Mutations in a minibinder against a phosphotransferase IIB subunit

The target is the lactose/cellobiose-specific IIB subunit of a phosphotransferase system from Thermoanaerobacteraceae.

Target sequence: MGQRKKIVVACGSGVATSKSVAERVKELCKQRKIDVETLAVDFRSVKSHLKDADLFISIAPYDPTDYGVPVVSGIPFMTGIGMDKAMDEIEKILKNAK

Starting binder sequence: PNYLKRRVRRLLRLLRRLIRRARRHVRERGIEDEEIINAIDNVEDLVDMYERSADEIADDDESPANQRMLRVMERSAYELIRALRYIMSQ

Backbone model:
């Protein structure tokens, strides 16, 4: 097992969508042998959960400079299209964490 | 005026037209794949959210934070356009 990474997922329209994306991302990470913890949170409280996070995945519009951690779009995981490319980016970010 | 907001709004209007075309395509081809149908529904929900977010930015507000958010919306709109066109190629 490698070092466990933390991914926070948030959507502007509710936690249920965030949970669905978080589960999909966790499964895709597992397929790539990346050990992650995923946490689905309300977008309004997301900053309080990022202190120990390695990546923020946002489904809502976001300012990429506002969070202190890398931020990527969750849209591919909502549409099911472009997920491999998004996972390549996520994997690259998580390799550089620490 | 905030020209990036105007561009985002034009892209959102295009997206609503592409959503209607994608739904027509799915109906006419007899596509019953739930993942495709759900993807179109998810795109529509995202367009609704983006319209609300853009509406919160005044037409002449060009603050750096709002410009950064609008650029994310623009990039995301192109991702959604590509997704709908992919669906319509099926």
């Amino acid at each position: 097992m490698g070092q466990r990474k933390k991914i926070v997922v948030a959507c502007g329209s509710g936690v249920a969508t965030s949970k669905s994306v978080a589960e999909r991302v966790k499964e895709l990470c597992k397929q790539r042998k990346i050990d992650v913890e995923t946490l689905a949170v309300d977008f309004r409280s997301v900053k309080s959960h990022l202190k120990d996070a390695d990546l923020f995945i946002s489904i809502a519009p976001y300012d990429p400079t506002d969070y202190g951690v890398p931020v990527v779009s969750g849209i591919p995981f909502m549409t099911g299209i472009g997920m491999d490319k998004a996972m390549d980016e996520i994997e690259k970010i998580l390799k550089n964490a620490k | 005026p905030n020209y990036l907001k105007r561009r985002v709004r034009r892209l959102l209007r295009l997206l609503r037209r592409l959503i209607r075309r994608a739904r027509r395509h799915v109906r006419e081809r007899g596509i019953e794949d739930e993942e495709i149908i759900n993807a179109i529904d998810n795109v529509e929900d995202l367009v609704d959210m983006y319209e609300r977010s853009a509406d919160e930015i005044a037409d002449d507000d060009e603050s750096p934070a709002n410009q950064r958010m609008l650029r994310v919306m623009e990039r995301s709109a192109y991702e959604l356009i590509r997704a709908l066109r992919y669906i319509m190629s099926q």

All structures and outcomes here are computed predictions rather than measurements, and real binding may differ.

(1) A65E/R68Q/A83V alters helix 3 of the starting binder, the first parent. Binder Ala65 grazes target Asp63, Arg68 forms a salt bridge with Asp63 and a hydrogen bond to target Thr65, and Ala83 touches target Ile81. The predicted verdict is a greatly impaired binder. The pose shifts, with Gln68 reaching target Phe43 and Tyr67, Val83 meeting target Thr79, and Glu65 finding no steady partner. Removing a positive charge and adding a negative one beside an acidic loop is a likely cause.

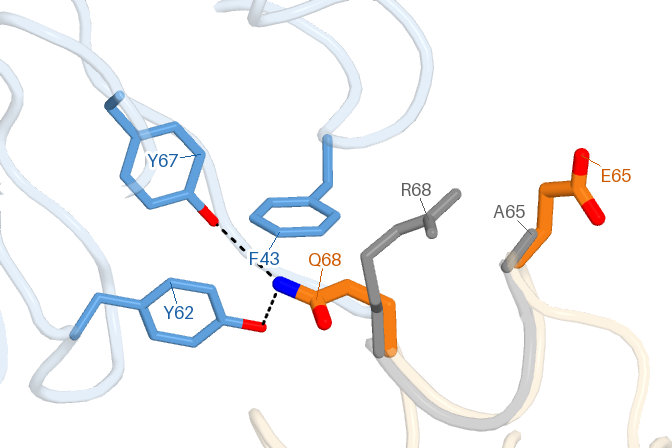
R68Q and A65E near target Phe43, Tyr62 and Tyr67, with the parent laid onto the mutant's pose (old side chains gray, new ones orange, target residues blue). Here and below, any dashes link polar atoms that lie close in one sampled model; the text follows the consensus of the predictions, so the two can differ.

(2) S53M/M69Y/M73L surrounds target Pro61, which binder Ser53 brushes and Met69 and Met73 lie against. Met69 also touches target Asp63. When introduced into this binder, the mutations are predicted to impair binding. Met53 and Leu73 contact the proline and Tyr69 moves to target Tyr62, while the hydrogen bond to target Thr65 disappears. Enlarging two side chains at once may crowd this loop.

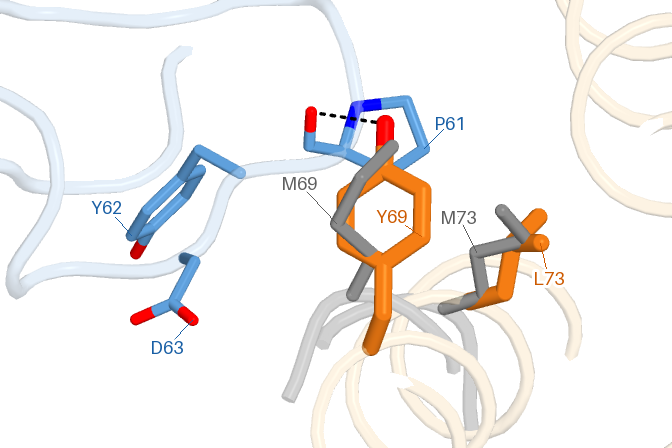
M69Y and M73L beside target Pro61, Tyr62 and Asp63.

(3) S53M/S76N replaces two binder serines that scarcely reach target Pro61 and Ile75, respectively. Introduced into the parent, the pair produces no net change in modelled binding and is not kept. Both new side chains settle against those residues, but binder Met49 and Met69 leave the proline, so gains and losses may cancel.

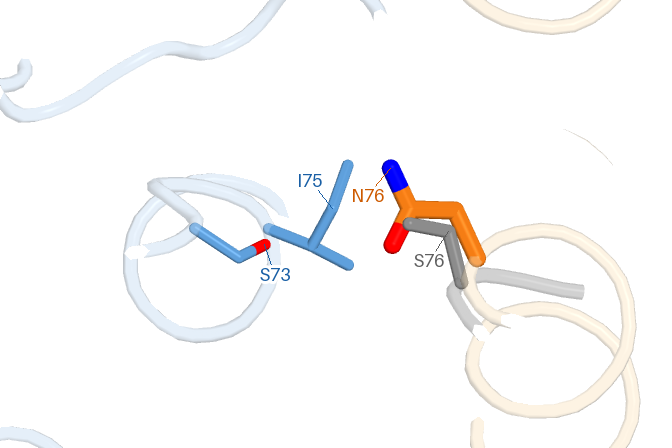
S76N beside target Ser73 and Ile75.

(4) M73F/E79M/A83V changes three sites along helix 3. Binder Met73 rests on target Pro61, Glu79 skims target Ser73, Ile75 and Pro76, and Ala83 meets target Ile81. Following these mutations, the binder is expected to bind far less tightly. It cannot be placed reliably on the target, so no contacts explain the loss.

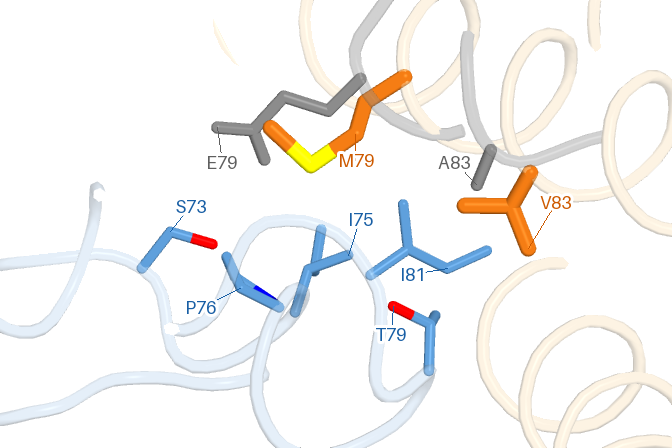
E79M and A83V with target Ser73, Ile75, Pro76, Thr79 and Ile81.

(5) L15A/M73L/S76N involves binder Leu15, in helix 1 with no steady target contact, Met73 on target Pro61, and Ser76 at the edge of target Ile75. The predicted verdict is an improved binder, which becomes the parent. Leu73 keeps the proline contact, and binder Asn76, Glu79 and Tyr50 all close against Ile75. Tyr50 also gains a hydrogen bond to the backbone of target Ile59. The mutations may together let the tyrosine seat better, though their separate shares are unknown.

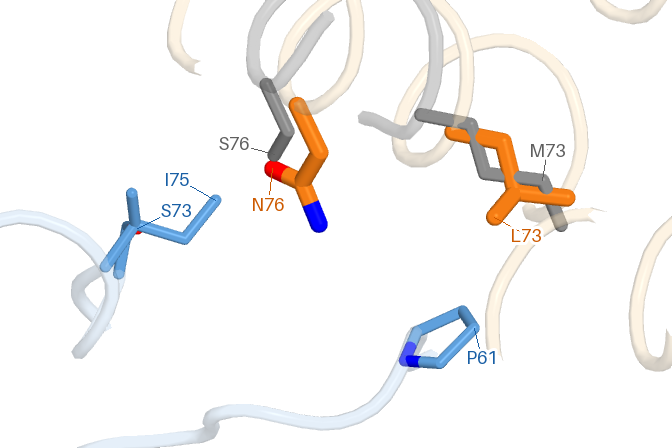
S76N and M73L with target Pro61, Ser73 and Ile75.

(6) A39Q/L80D replaces binder Ala39, which touches target Thr79, and Leu80, which covers target Ile75. When introduced into this binder, the pair is predicted to impair binding severely. Gln39 adds a hydrogen bond to the threonine's backbone, but Asp80 hardly reaches the isoleucine, and binder Tyr50 loses its hydrogen bond. Placing a carboxylate against a hydrophobic side chain probably costs more than the new bond returns.

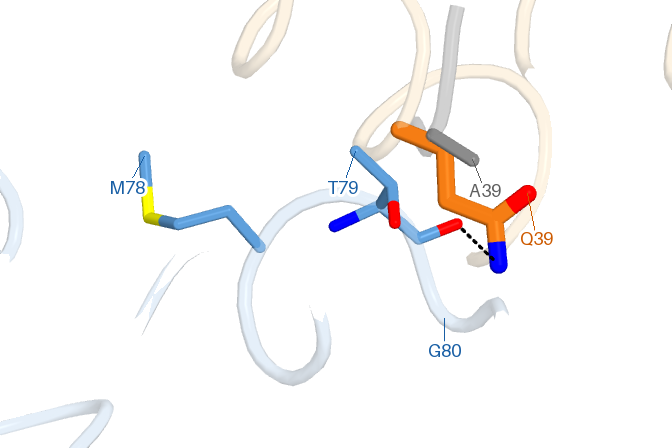
A39Q beside target Met78, Thr79 and Gly80.

(7) E34P/M69Y changes binder Glu34, which has no steady target partner, and Met69, which spans target Pro61 and Tyr62. Introduced into the parent, it leaves computed binding about the same and is not kept. Pro34 stays out of contact, and Tyr69 touches only Tyr62 of the target. The ring may roughly make up for the lost methionine packing.

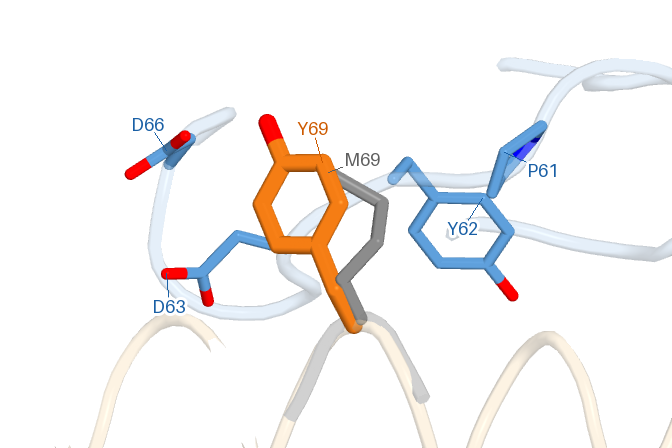
M69Y with target Pro61, Tyr62, Asp63 and Asp66.

(8) E79D/Y86S shortens two binder side chains. Glu79 now hydrogen-bonds to target Ser73 and lies across target Ile75 and Pro76, while Tyr86 leans on target Ile81. Following the change, the binder is expected to bind less tightly. Asp79 only grazes Ile75, and although Ser86 still meets Ile81, binder Ile87 no longer does. Aspartate keeps the charge but apparently lacks the reach, and loss of the aromatic ring may also contribute.

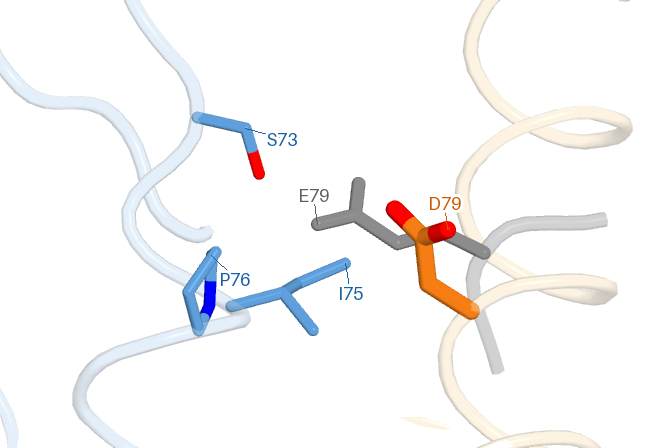
E79D beside target Ser73, Ile75 and Pro76.

(9) R68N/V72I/N76T alters binder Arg68, paired with target Asp63, Val72 on target Pro61 and Tyr62, and Asn76 on target Ile75. The predicted verdict is a greatly impaired binder. Asn68 offers the aspartate only a hydrogen bond, Ile72 spreads onto that same residue, and Thr76 stays on Ile75. Binder Tyr50 lets go of target Ile59 and Ile75. The lost charge pair and extra bulk against the loop are both plausible causes.

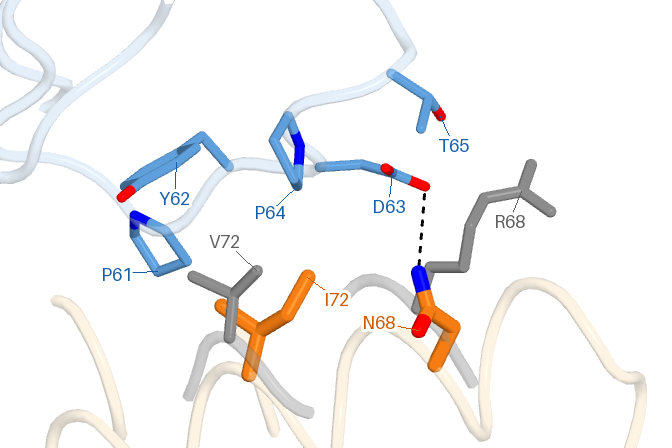
V72I and R68N along the target loop from Pro61 to Thr65.

(10) N42R/V72A replaces binder Asn42, hydrogen-bonded to the backbone of target Met78, and Val72, which sits on target Pro61 and Tyr62. When introduced into this binder, the pair is predicted to improve binding, and it is carried forward. Arg42 lies against Met78 without the hydrogen bond, Ala72 keeps both of the valine's partners, and binder Leu46 gains contact with target Ile75. A smaller side chain may let helix 3 fit the loop more closely, although the arginine could equally be responsible.

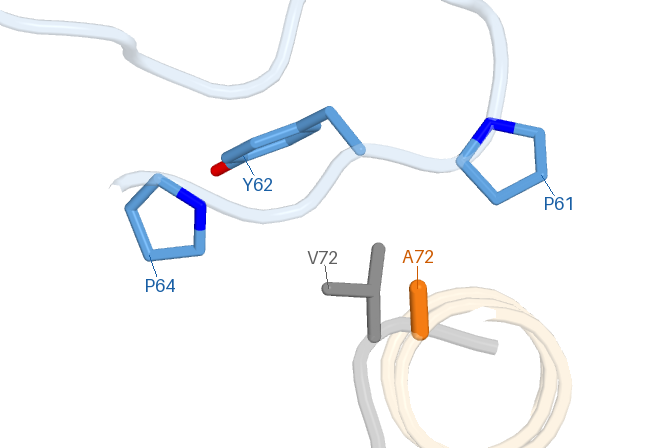
V72A beside target Pro61, Tyr62 and Pro64.

(11) Y50E/Y86Q removes two binder rings. Tyr50 bonds to the backbone of target Ile59 and contacts target Pro61 and Ile75, while Tyr86 touches target Ile81. Introduced into the parent, the pair produces a large loss in predicted binding. Gln86 keeps its partner, but Glu50 merely brushes the proline. Glutamate probably suits this nonpolar site poorly and, unlike tyrosine, cannot ordinarily donate a hydrogen bond to a backbone carbonyl.

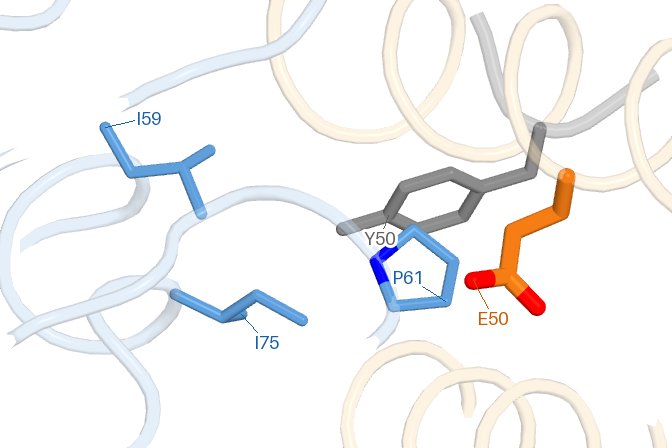
Y50E with target Ile59, Pro61 and Ile75.

(12) R52M/R75P changes binder Arg52, which skims target Ser13, and Arg75, which hydrogen-bonds to the backbone of target Tyr62. Following these mutations, the binder is expected to bind far less tightly. Neither new residue holds a target contact. Besides removing the hydrogen bond, proline probably disturbs helix 3, since it has no amide hydrogen to give to the helical backbone.

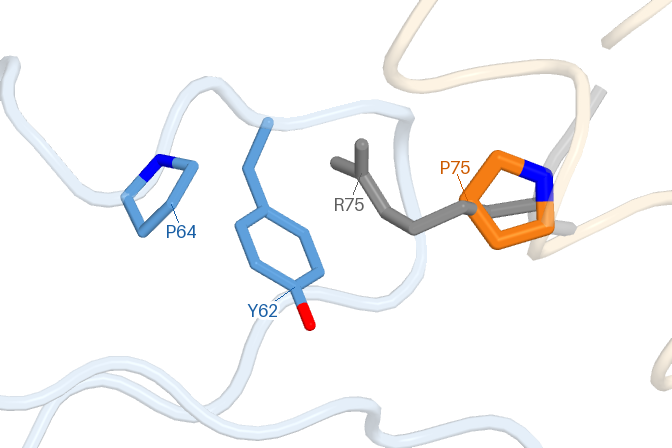
R75P near target Tyr62 and Pro64.

(13) M69Y/A83I enlarges binder Met69, on target Pro61, and Ala83, on target Ile81. The predicted verdict is an improved binder, which becomes the parent. Both positions keep their partners, while binder Ala39, Arg42 and Met49 gain contacts with target Ile81, Thr79 and Ser13, respectively. Fuller hydrophobic packing by Ile83 is plausible, since mutant 7 carried M69Y without benefit, but neither mutation is tested alone.

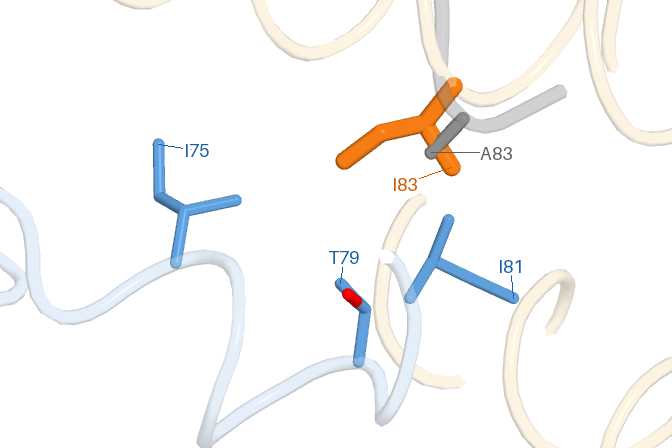
A83I with target Ile75, Thr79 and Ile81.

(14) A72V/N76S restores two starting residues, where binder Ala72 meets target Pro61 and Tyr62 and Asn76 meets target Ile75. When introduced into this binder, the reversions are predicted to impair binding greatly. Val72 extends to target Asp63, Ser76 leaves the isoleucine, and binder Tyr50 loses its hydrogen bond. As in mutant 9, more bulk at position 72 combined with less reach at 76 seems to unseat the tyrosine.

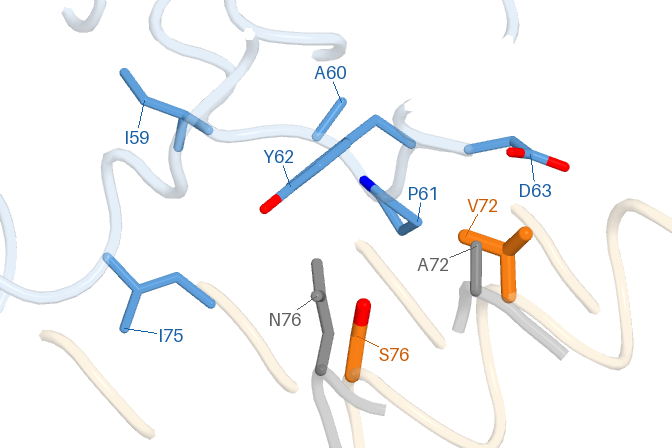
A72V and N76S with target Ile59 through Asp63 and Ile75.

(15) R68N/E79T/L80M alters binder Arg68, now bridging target Asp63 and Asp66, Glu79, bonded to target Ser73, and Leu80, which shares target Ile75 with that glutamate. Introduced into the parent, the mutations produce a large loss in computed binding. No dependable pose emerges, so the cause is uncertain, though removing polar anchors at two separate points on helix 3 could account for it.

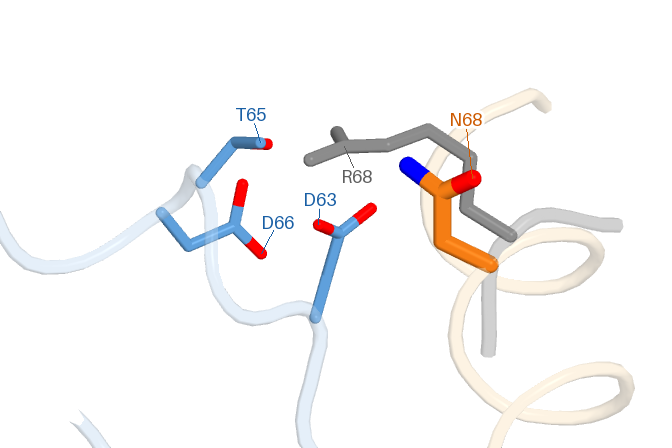
R68N near target Asp63, Thr65 and Asp66, with the mutant laid onto the parent's pose.

(16) S53M/Y78N/M88L changes three binder residues that lack steady target contacts. Following these mutations, the binder is expected to bind about as tightly as the parent, which is retained. Met53 reaches target Gly12 and Pro61, while Asn78 and Leu88 remain out of contact. As in mutant 3, extra packing from position 53 appears to add little.

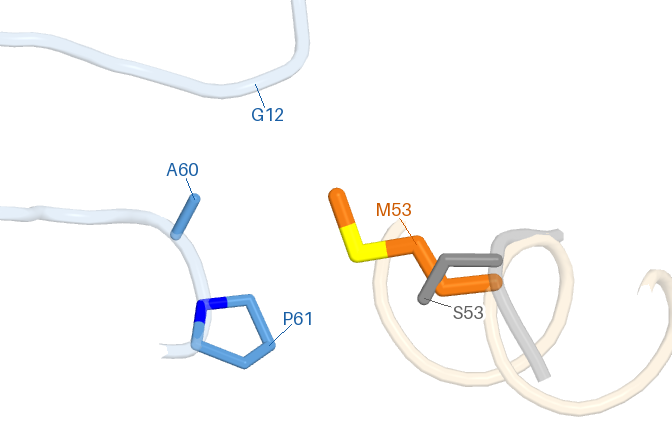
S53M beside target Gly12, Ala60 and Pro61.

(17) Y50N/N76E replaces binder Tyr50, which engages target Pro61 and the Ile59 backbone, and Asn76, which rests on target Ile75. The predicted verdict is a greatly impaired binder. Glu76 touches both Pro61 and Ile75, but Asn50 loses the hydrogen bond and scarcely reaches the proline, which binder Tyr69 also leaves. As in mutant 11, losing the ring while bringing a charge to a nonpolar surface is the likely reason.

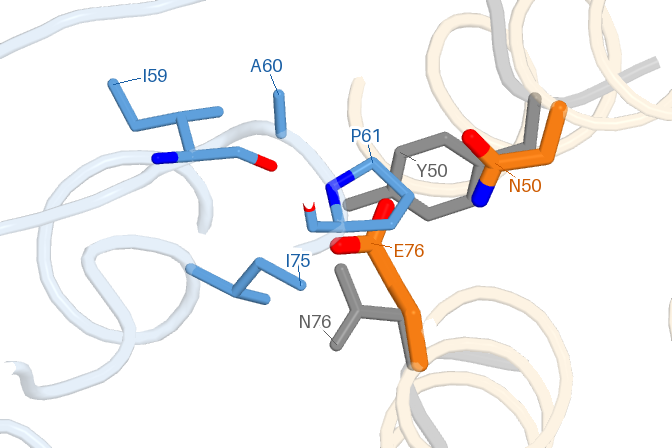
N76E and Y50N with target Ile59, Ala60, Pro61 and Ile75.

The best design is mutant 13, which carries L15A/N42R/M69Y/V72A/M73L/S76N/A83I and is predicted to bind far better than the starting binder.

Final binder sequence: PNYLKRRVRRLLRLARRLIRRARRHVRERGIEDEEIINAIDRVEDLVDMYERSADEIADDDESPANQRYLRALERNAYELIRILRYIMSQ

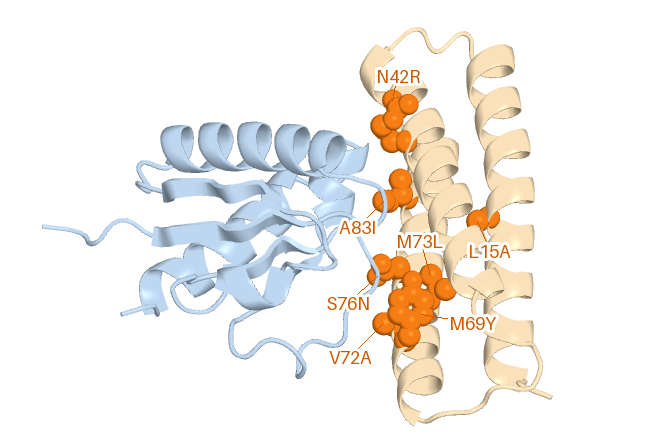
The final complex, with the target pale blue, the binder pale orange and side chains that differ from the start as orange spheres.

The predictions favor a binder whose helices 2 and 3 cover target Pro61, Ile75, Met78 and Ile81 with largely nonpolar side chains, including binder Leu46, Leu73, Leu80, Ile83 and Tyr86. They favor tyrosine at binder position 50, where it both packs and hydrogen-bonds to the target backbone, together with a small residue at 72 and asparagine at 76. Around this core they prefer long polar side chains: binder Arg68 for target Asp63 and Asp66, Arg75 for the backbone of target Tyr62, and Glu79 for target Ser73.

Because the mutations come in groups, these single-site preferences are inferences. On that basis, the predictions argue against acidic residues at binder positions 50, 76 and 80, loss of the positive charge at 68, shorter side chains at 79, added bulk at 72, and proline within helix 3.